Reading substitutions in a nanobody against ribosomal protein uL29

The starting design is a nanobody modelled against a mostly helical surface of large ribosomal subunit protein uL29, which it meets with all three CDR loops and a little of its framework.

Target sequence: MALDKIQNLSDGELKTEEAKAAEQLFRLRFQQGLGNNEGVKNIRGLRKDVARIKTLESQRRLGIAKAPTETDAPTTKKKAKKG

Starting nanobody: EVQLVESGGGVVQPGGSLRLSCAASGFTFSRYFMYWYRQAAGIERELIASIGTAGSYDYVKSVKGRFTISRDNSENTMYLQMNSLRAEDTGLYYCAKGKYDFYSEDPDFLDIIDYWGQGTLVTVSS

A model of the two together, with the target as the first chain:
Amino acid sequence: MALDKIQNLSDGELKTEEAKAAEQLFRLRFQQGLGNNEGVKNIRGLRKDVARIKTLESQRRLGIAKAPTETDAPTTKKKAKKG
Amino acid sequence: EVQLVESGGGVVQPGGSLRLSCAASGFTFSRYFMYWYRQAAGIERELIASIGTAGSYDYVKSVKGRFTISRDNSENTMYLQMNSLRAEDTGLYYCAKGKYDFYSEDPDFLDIIDYWGQGTLVTVSS
Repeated sequence: MALDKIQNLSDGELKTEEAKAAEQLFRLRFQQGLGNNEGVKNIRGLRKDVARIKTLESQRRLGIAKAPTETDAPTTKKKAKKG
Repeated sequence: EVQLVESGGGVVQPGGSLRLSCAASGFTFSRYFMYWYRQAAGIERELIASIGTAGSYDYVKSVKGRFTISRDNSENTMYLQMNSLRAEDTGLYYCAKGKYDFYSEDPDFLDIIDYWGQGTLVTVSS
């Protein structure tokens, strides 16, 4: 998942991406348990992606970052001023 | 203190069934992948099944279709339903706790397990 795509996701979509990453991590961990370490780089990448998602979720909860759907719609206020 | 206590082992005839339990304490059970391993005499401990935190599970080929792993996070307990048991299923069965939760940022780990139970013995004999 690209980093710029994460920033465009809604809060609900961020939770969905966490669940997808958890599934991928589970499959790679099972292969490790069988002695197959070919996916170790992917595990590290998945964990970094999860850390980015968690950071963005926290920033949105604290009001430091805006979710894409939190755009103010001043169009109505501008119409009222003009009108 | 992390503790993993297996139970439900016993002696059973070929074709029989057993249900193993693993009672967990000392950690947030729902945040960790959990595993069943087994060890027959003279053989290294082997992974046989795993269950994730969001409903994922998997099995090695030798038990797929016969064994069912499950977990009850409200009871902090993992289970292994073993059906159609065979003589080669004889061994010590270990509950194991995954080393990292999904949210851990530790980037470098070679082992996936950090705690083991003491094991419960399963004997399949006529």

Residues are numbered sequentially along each chain, without an antibody scheme. Binder F33 in CDR1 lies against target L25, F26 and R29, while CDR2 and framework residue L47 cover target E23, F26, R27, F30, G33 and L34. CDR3 reaches target A22 and Q32 and the helical stretch from R44 to K54.

Every structure here is computed, and every effect on binding is a judgment drawn from a predicted interface, with nothing measured. Each variant is compared with its parent, the best design so far.

1. What happens when Y103G removes an aromatic side chain from CDR3? Result: the variant ranks better and becomes the parent. The tyrosine rested against target K54, whereas glycine only grazes target R47. Binder S104 loses its backbone hydrogen bond to R47, but binder D101 gains contact with target L25 and R29, including a salt bridge to the latter. A more flexible loop may let that aspartate settle beside the positive charge.

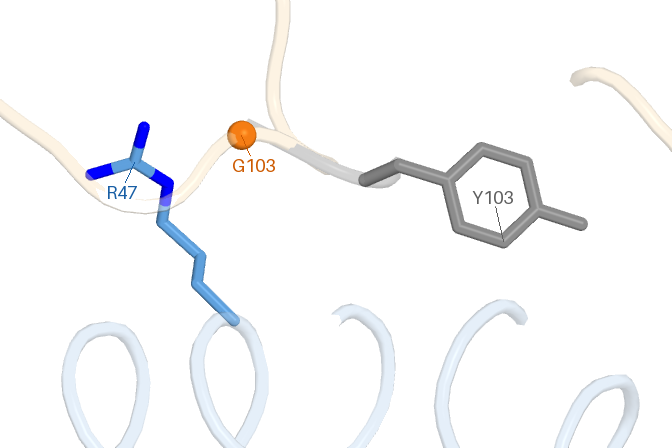
Y103G near target R47, with the old binder laid onto the new pose, the old side chain in gray, the new residue in orange and the target in blue. The close-ups each come from a single predicted structure, whose polar contacts are dashed; some don't hold up in repeat predictions, and the text doesn't count them.

2. How does the design respond to G52S in CDR2 together with P107D in CDR3? Result: it ranks better, and both substitutions are carried forward. Serine sits against target F26, which glycine hardly reached. At 107, proline's contact with target R44 gives way to a faint approach by aspartate to target R47. Closer packing or an acid near these arginines could help, but neither substitution can be credited alone.

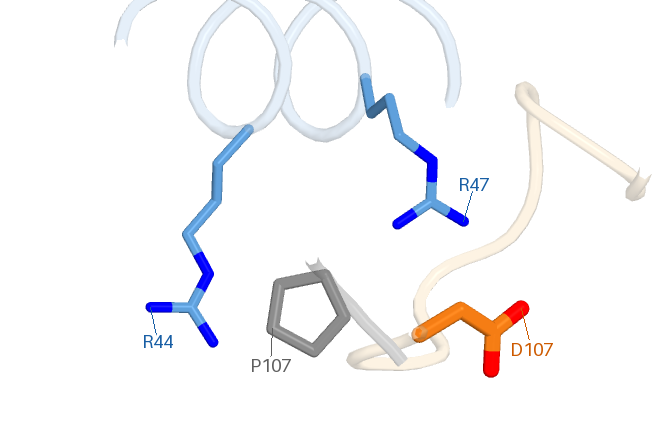
P107D with target R44 and R47.

3. What does an added hydroxyl do in F109Y, in CDR3? Result: the ranking is about the same, so the parent stays. Phenylalanine lay against target R29 and made backbone hydrogen bonds to R29 and Q32. Tyrosine keeps only the bond to Q32, and the contacts do not explain why the losses cost so little.

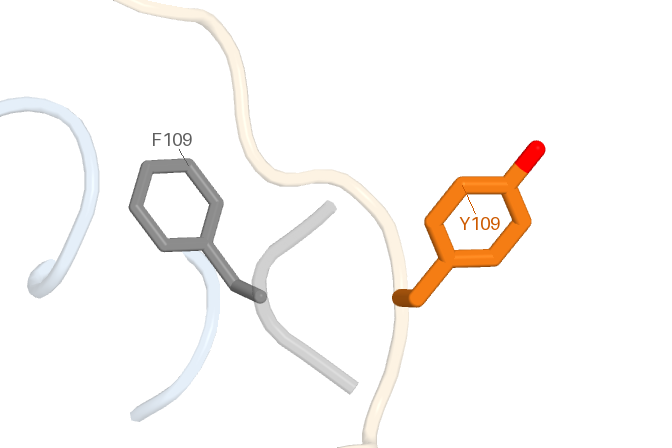
F109Y, with the old binder laid onto the new pose.

4. How does Y57T, a smaller polar side chain in CDR2, compare? Result: it ranks about level with the parent and is set aside. The backbone hydrogen bond to target R27 disappears, and threonine merely brushes target F26. That bond appears dispensable here.

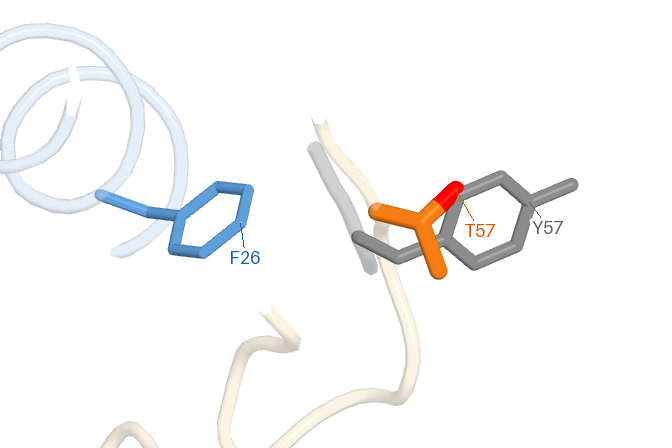
Y57T beside target F26.

5. What follows when F102L trades a CDR3 ring for a branched hydrophobic side chain? Result: this variant ranks worse, and F102 stays. Phenylalanine spanned target A22, V50 and K54, while leucine reaches only A22. Neighbouring binder D101 also loses its contact with target L25 and its salt bridges to R29 and R47. The broad ring probably both fills this site and helps position the loop.

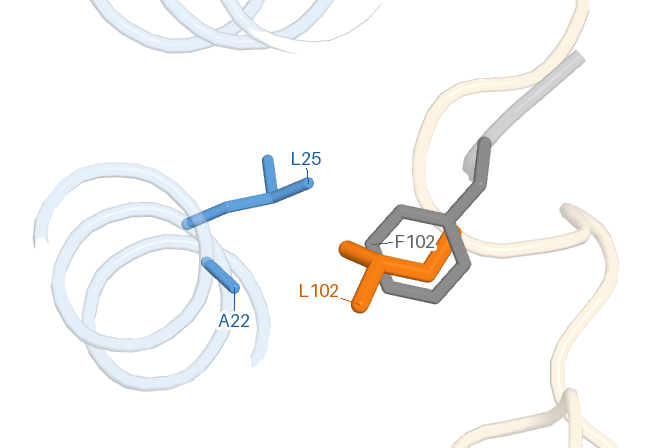
F102L with target A22 and L25, the old binder laid onto the new pose.

6. What does a positive charge do in CDR2, through Y59K? Result: the ranking hardly moves, and the parent is kept. Tyrosine and lysine alike only skim target F30, suggesting a position at the rim of the interface. Binder S56 loses its contact with target F26 at no evident cost.

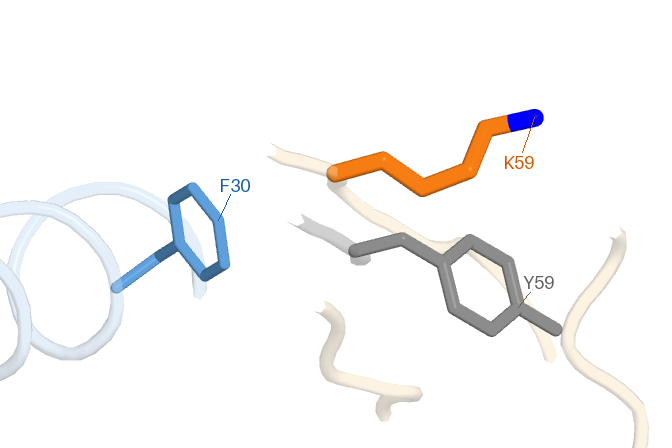
Y59K beside target F30.

7. How does CDR2 take a large aromatic group in S50W? Result: the variant ranks far worse and is dropped. Serine fitted against target F26 and F30, but with tryptophan the nanobody cannot be placed reliably. Although aromatic rings often pair well, there is probably too little room here for another.

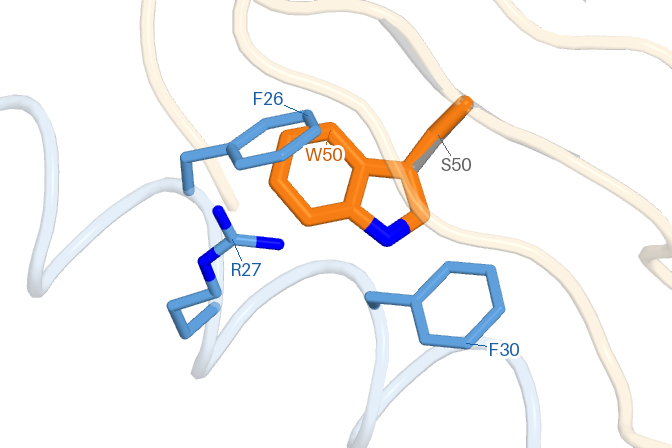
S50W laid onto the parent's pose, with target F26, R27 and F30.

8. What if G103Q gives this CDR3 position a long polar side chain? Result: there is little difference in rank, so glycine remains. Glycine had only glancing contact with target R47 and A51, and glutamine makes a backbone hydrogen bond to R47. Since glutamine does about as well, the earlier gain may owe more to removing tyrosine than to glycine's flexibility.

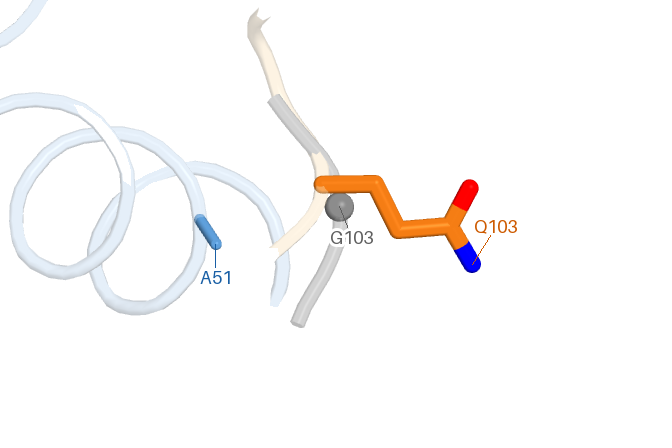
G103Q near target A51.

9. Next door in CDR3, what comes of exchanging a hydroxyl for an amide with S104N? Result: it ranks much like the parent and is not adopted. Both side chains make only marginal contact with target A51, so the position seems to contribute little directly.

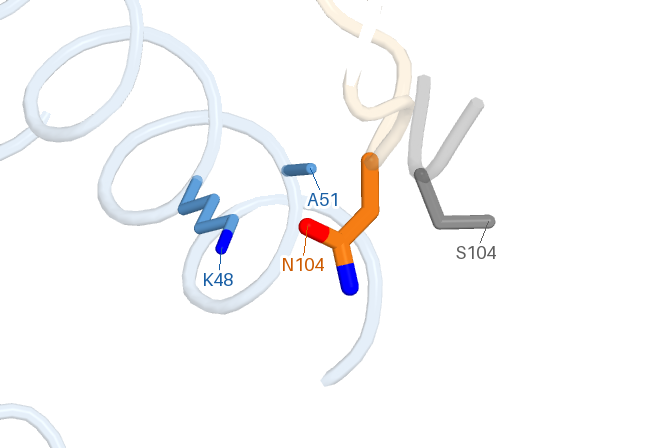
S104N with target K48 and A51.

10. What does S52W do by offering more hydrophobic surface in CDR2? Result: it ranks far worse, and serine is retained. S52 lay against target F26, whereas the tryptophan variant has no dependable predicted arrangement. Glycine and serine are both accommodated here, which points to a limit on size.

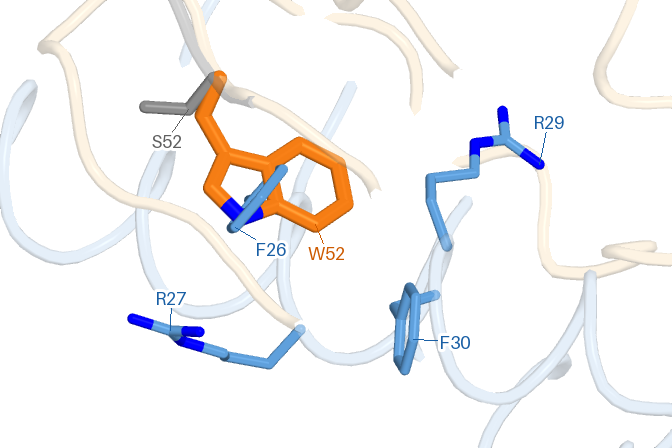
S52W laid onto the parent's pose, with target F26, R27, R29 and F30.

11. How does D58L fare, replacing a CDR2 acid with a hydrophobic residue? Result: it ranks about the same, leaving the parent unchanged. Aspartate formed a salt bridge with target R27 and touched F30. Leucine lies against target F26, R27 and F30, while binder Y57 loses its backbone hydrogen bond to R27. The added nonpolar contact may offset the lost polar interactions.

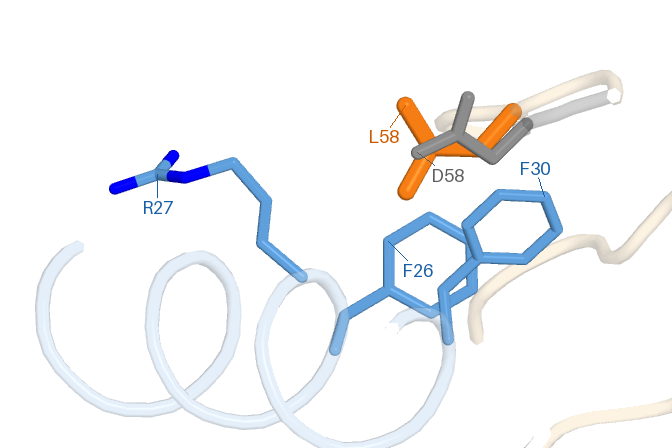
D58L with target F26, R27 and F30.

12. What happens when F109V and I113P enter CDR3 together? Result: the pair ranks far worse and is not carried forward. F109 touched target R29 and made backbone hydrogen bonds to R29 and Q32, while I113 had no consistent target contact. The variant's placement is too uncertain to read contacts from. Valine removes a ring and proline restricts the backbone, but this variant alone cannot separate their effects.

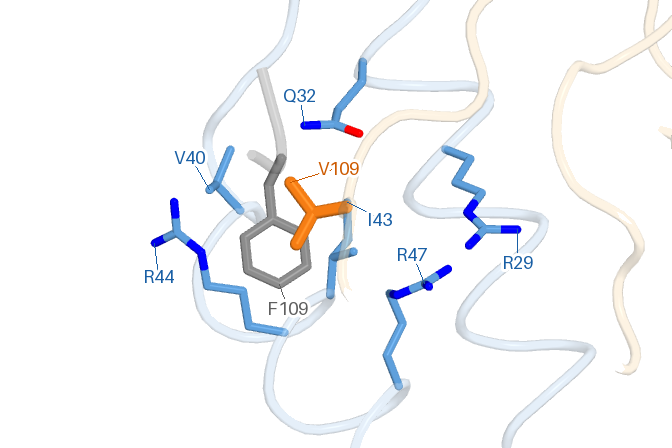
F109V in the paired variant, with target R29, Q32, V40, I43, R44 and R47.

13. What is the effect of F102P, which puts a compact, rigid residue into CDR3? Result: it ranks worse, so the parent stands. Proline keeps the contact with target A22 but gives up V50 and K54. Binder D101 loses target L25 and its salt bridge to R47, and binder E105 loses a backbone hydrogen bond to R47. Leucine and proline both fall short, suggesting that phenylalanine's reach is what matters.

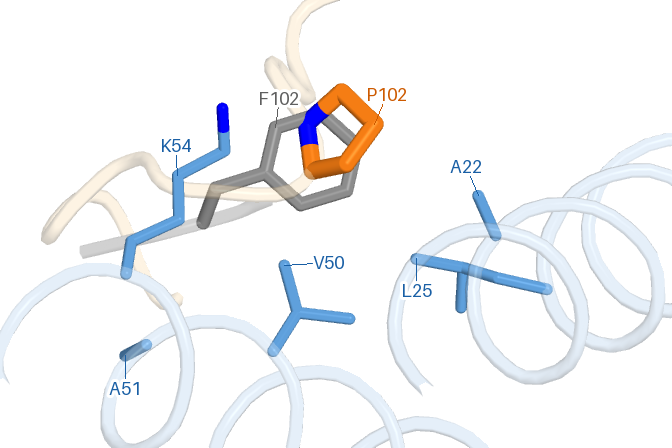
F102P with target A22, L25, V50, A51 and K54.

14. How does F109V behave alone in CDR3? Result: it ranks better and becomes the parent. Valine preserves the backbone hydrogen bonds to target R29 and Q32, and its packing shifts from R29 to target R44 and R47. Binder L110 also gains contact with target V40. The smaller side chain may let the loop nestle against that helix. This also implicates I113P in the pair's poor showing, at least alongside valine, perhaps through distortion of the loop.

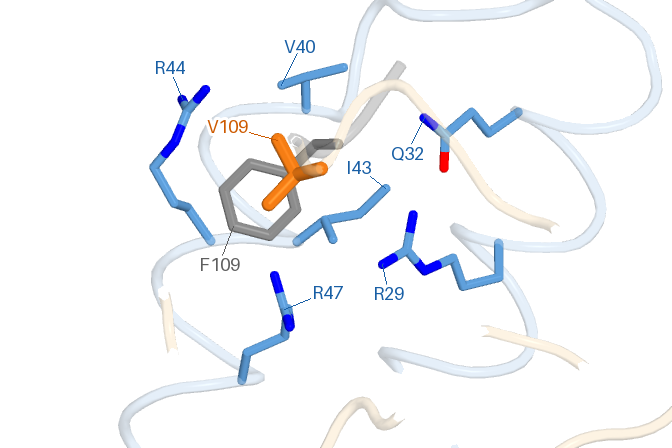
F109V alone, with target R29, Q32, V40, I43, R44 and R47.

15. What if L110N makes the adjacent CDR3 residue polar? Result: the variant ranks roughly even with the parent, and leucine stays. Leucine made a backbone hydrogen bond to target Q32 and leaned on V40, while asparagine scarcely meets either. The V40 contact is therefore unlikely to be the whole reason for valine's advantage at 109.

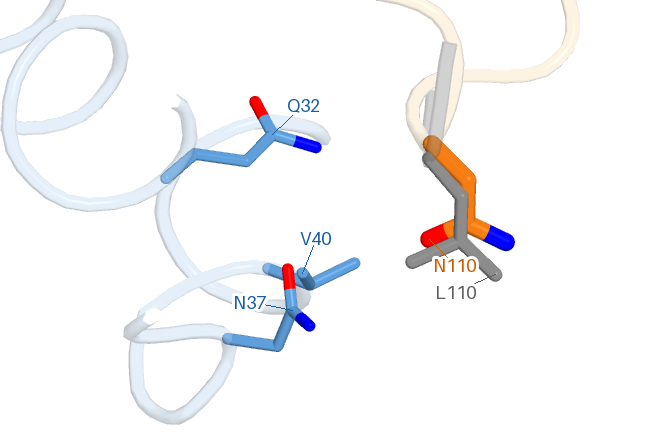
L110N with target Q32, N37 and V40.

16. How does CDR1 respond when F33I swaps an aromatic side chain for an aliphatic one? Result: the design ranks far worse, and F33 is kept. Phenylalanine covered target L25, F26 and R29, but isoleucine retains only F26. In CDR3, Y100 loses a backbone hydrogen bond to target R47, and D101 loses target L25 and its salt bridge to R29. The ring seems to support contacts beyond its own, in a way that hydrophobicity alone does not.

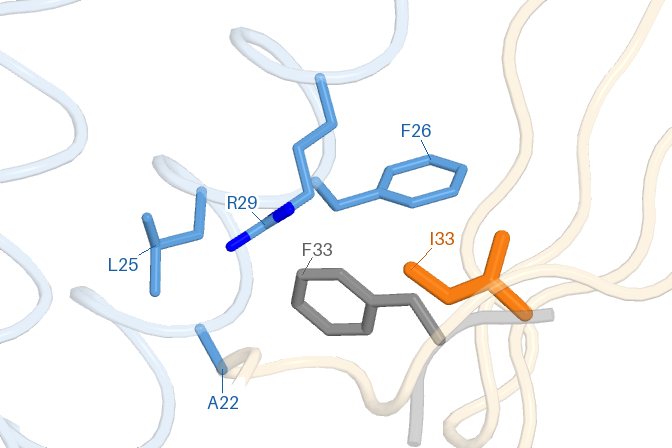
F33I with target A22, L25, F26 and R29.

The best design overall is variant 14, which carries G52S, Y103G, P107D and F109V. It ranks far better than the start, and its interface is predicted with moderate confidence.

Final nanobody: EVQLVESGGGVVQPGGSLRLSCAASGFTFSRYFMYWYRQAAGIERELIASISTAGSYDYVKSVKGRFTISRDNSENTMYLQMNSLRAEDTGLYYCAKGKYDFGSEDDDVLDIIDYWGQGTLVTVSS

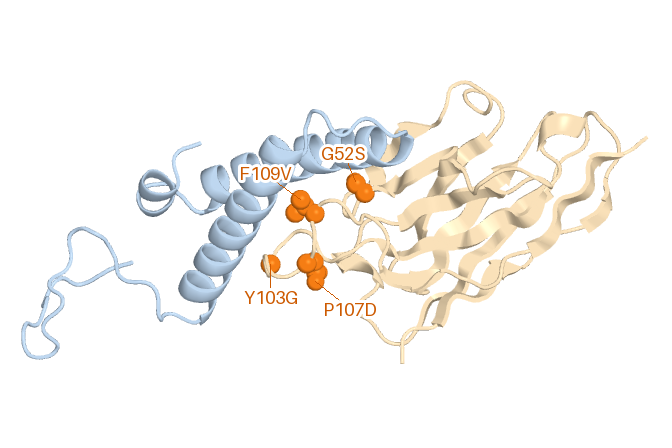
The whole final complex, with the target in pale blue, the binder in pale orange and the side chains that differ from the start as orange spheres.

What, then, does this target want from a binder? The predictions favor phenylalanine at binder position 33, across target L25, F26 and R29, and at 102, spanning target A22, V50 and K54. Both rings appear to support binder D101, whose acid pairs with target R29 and R47, although D101 itself is never varied. They also favor small residues at binder 50 and 52, facing the target's aromatic patch, and compact valine at 109, against target R44 and R47 with its backbone hydrogen bonds intact. At binder 103, glycine or glutamine is preferred to tyrosine.

Binder positions 57, 58, 59, 104 and 110 each tolerate the alternative tried. For predicted binding, the things to avoid are tryptophan at 50 or 52, loss of the aromatic ring at 33 or 102, and probably proline at 113.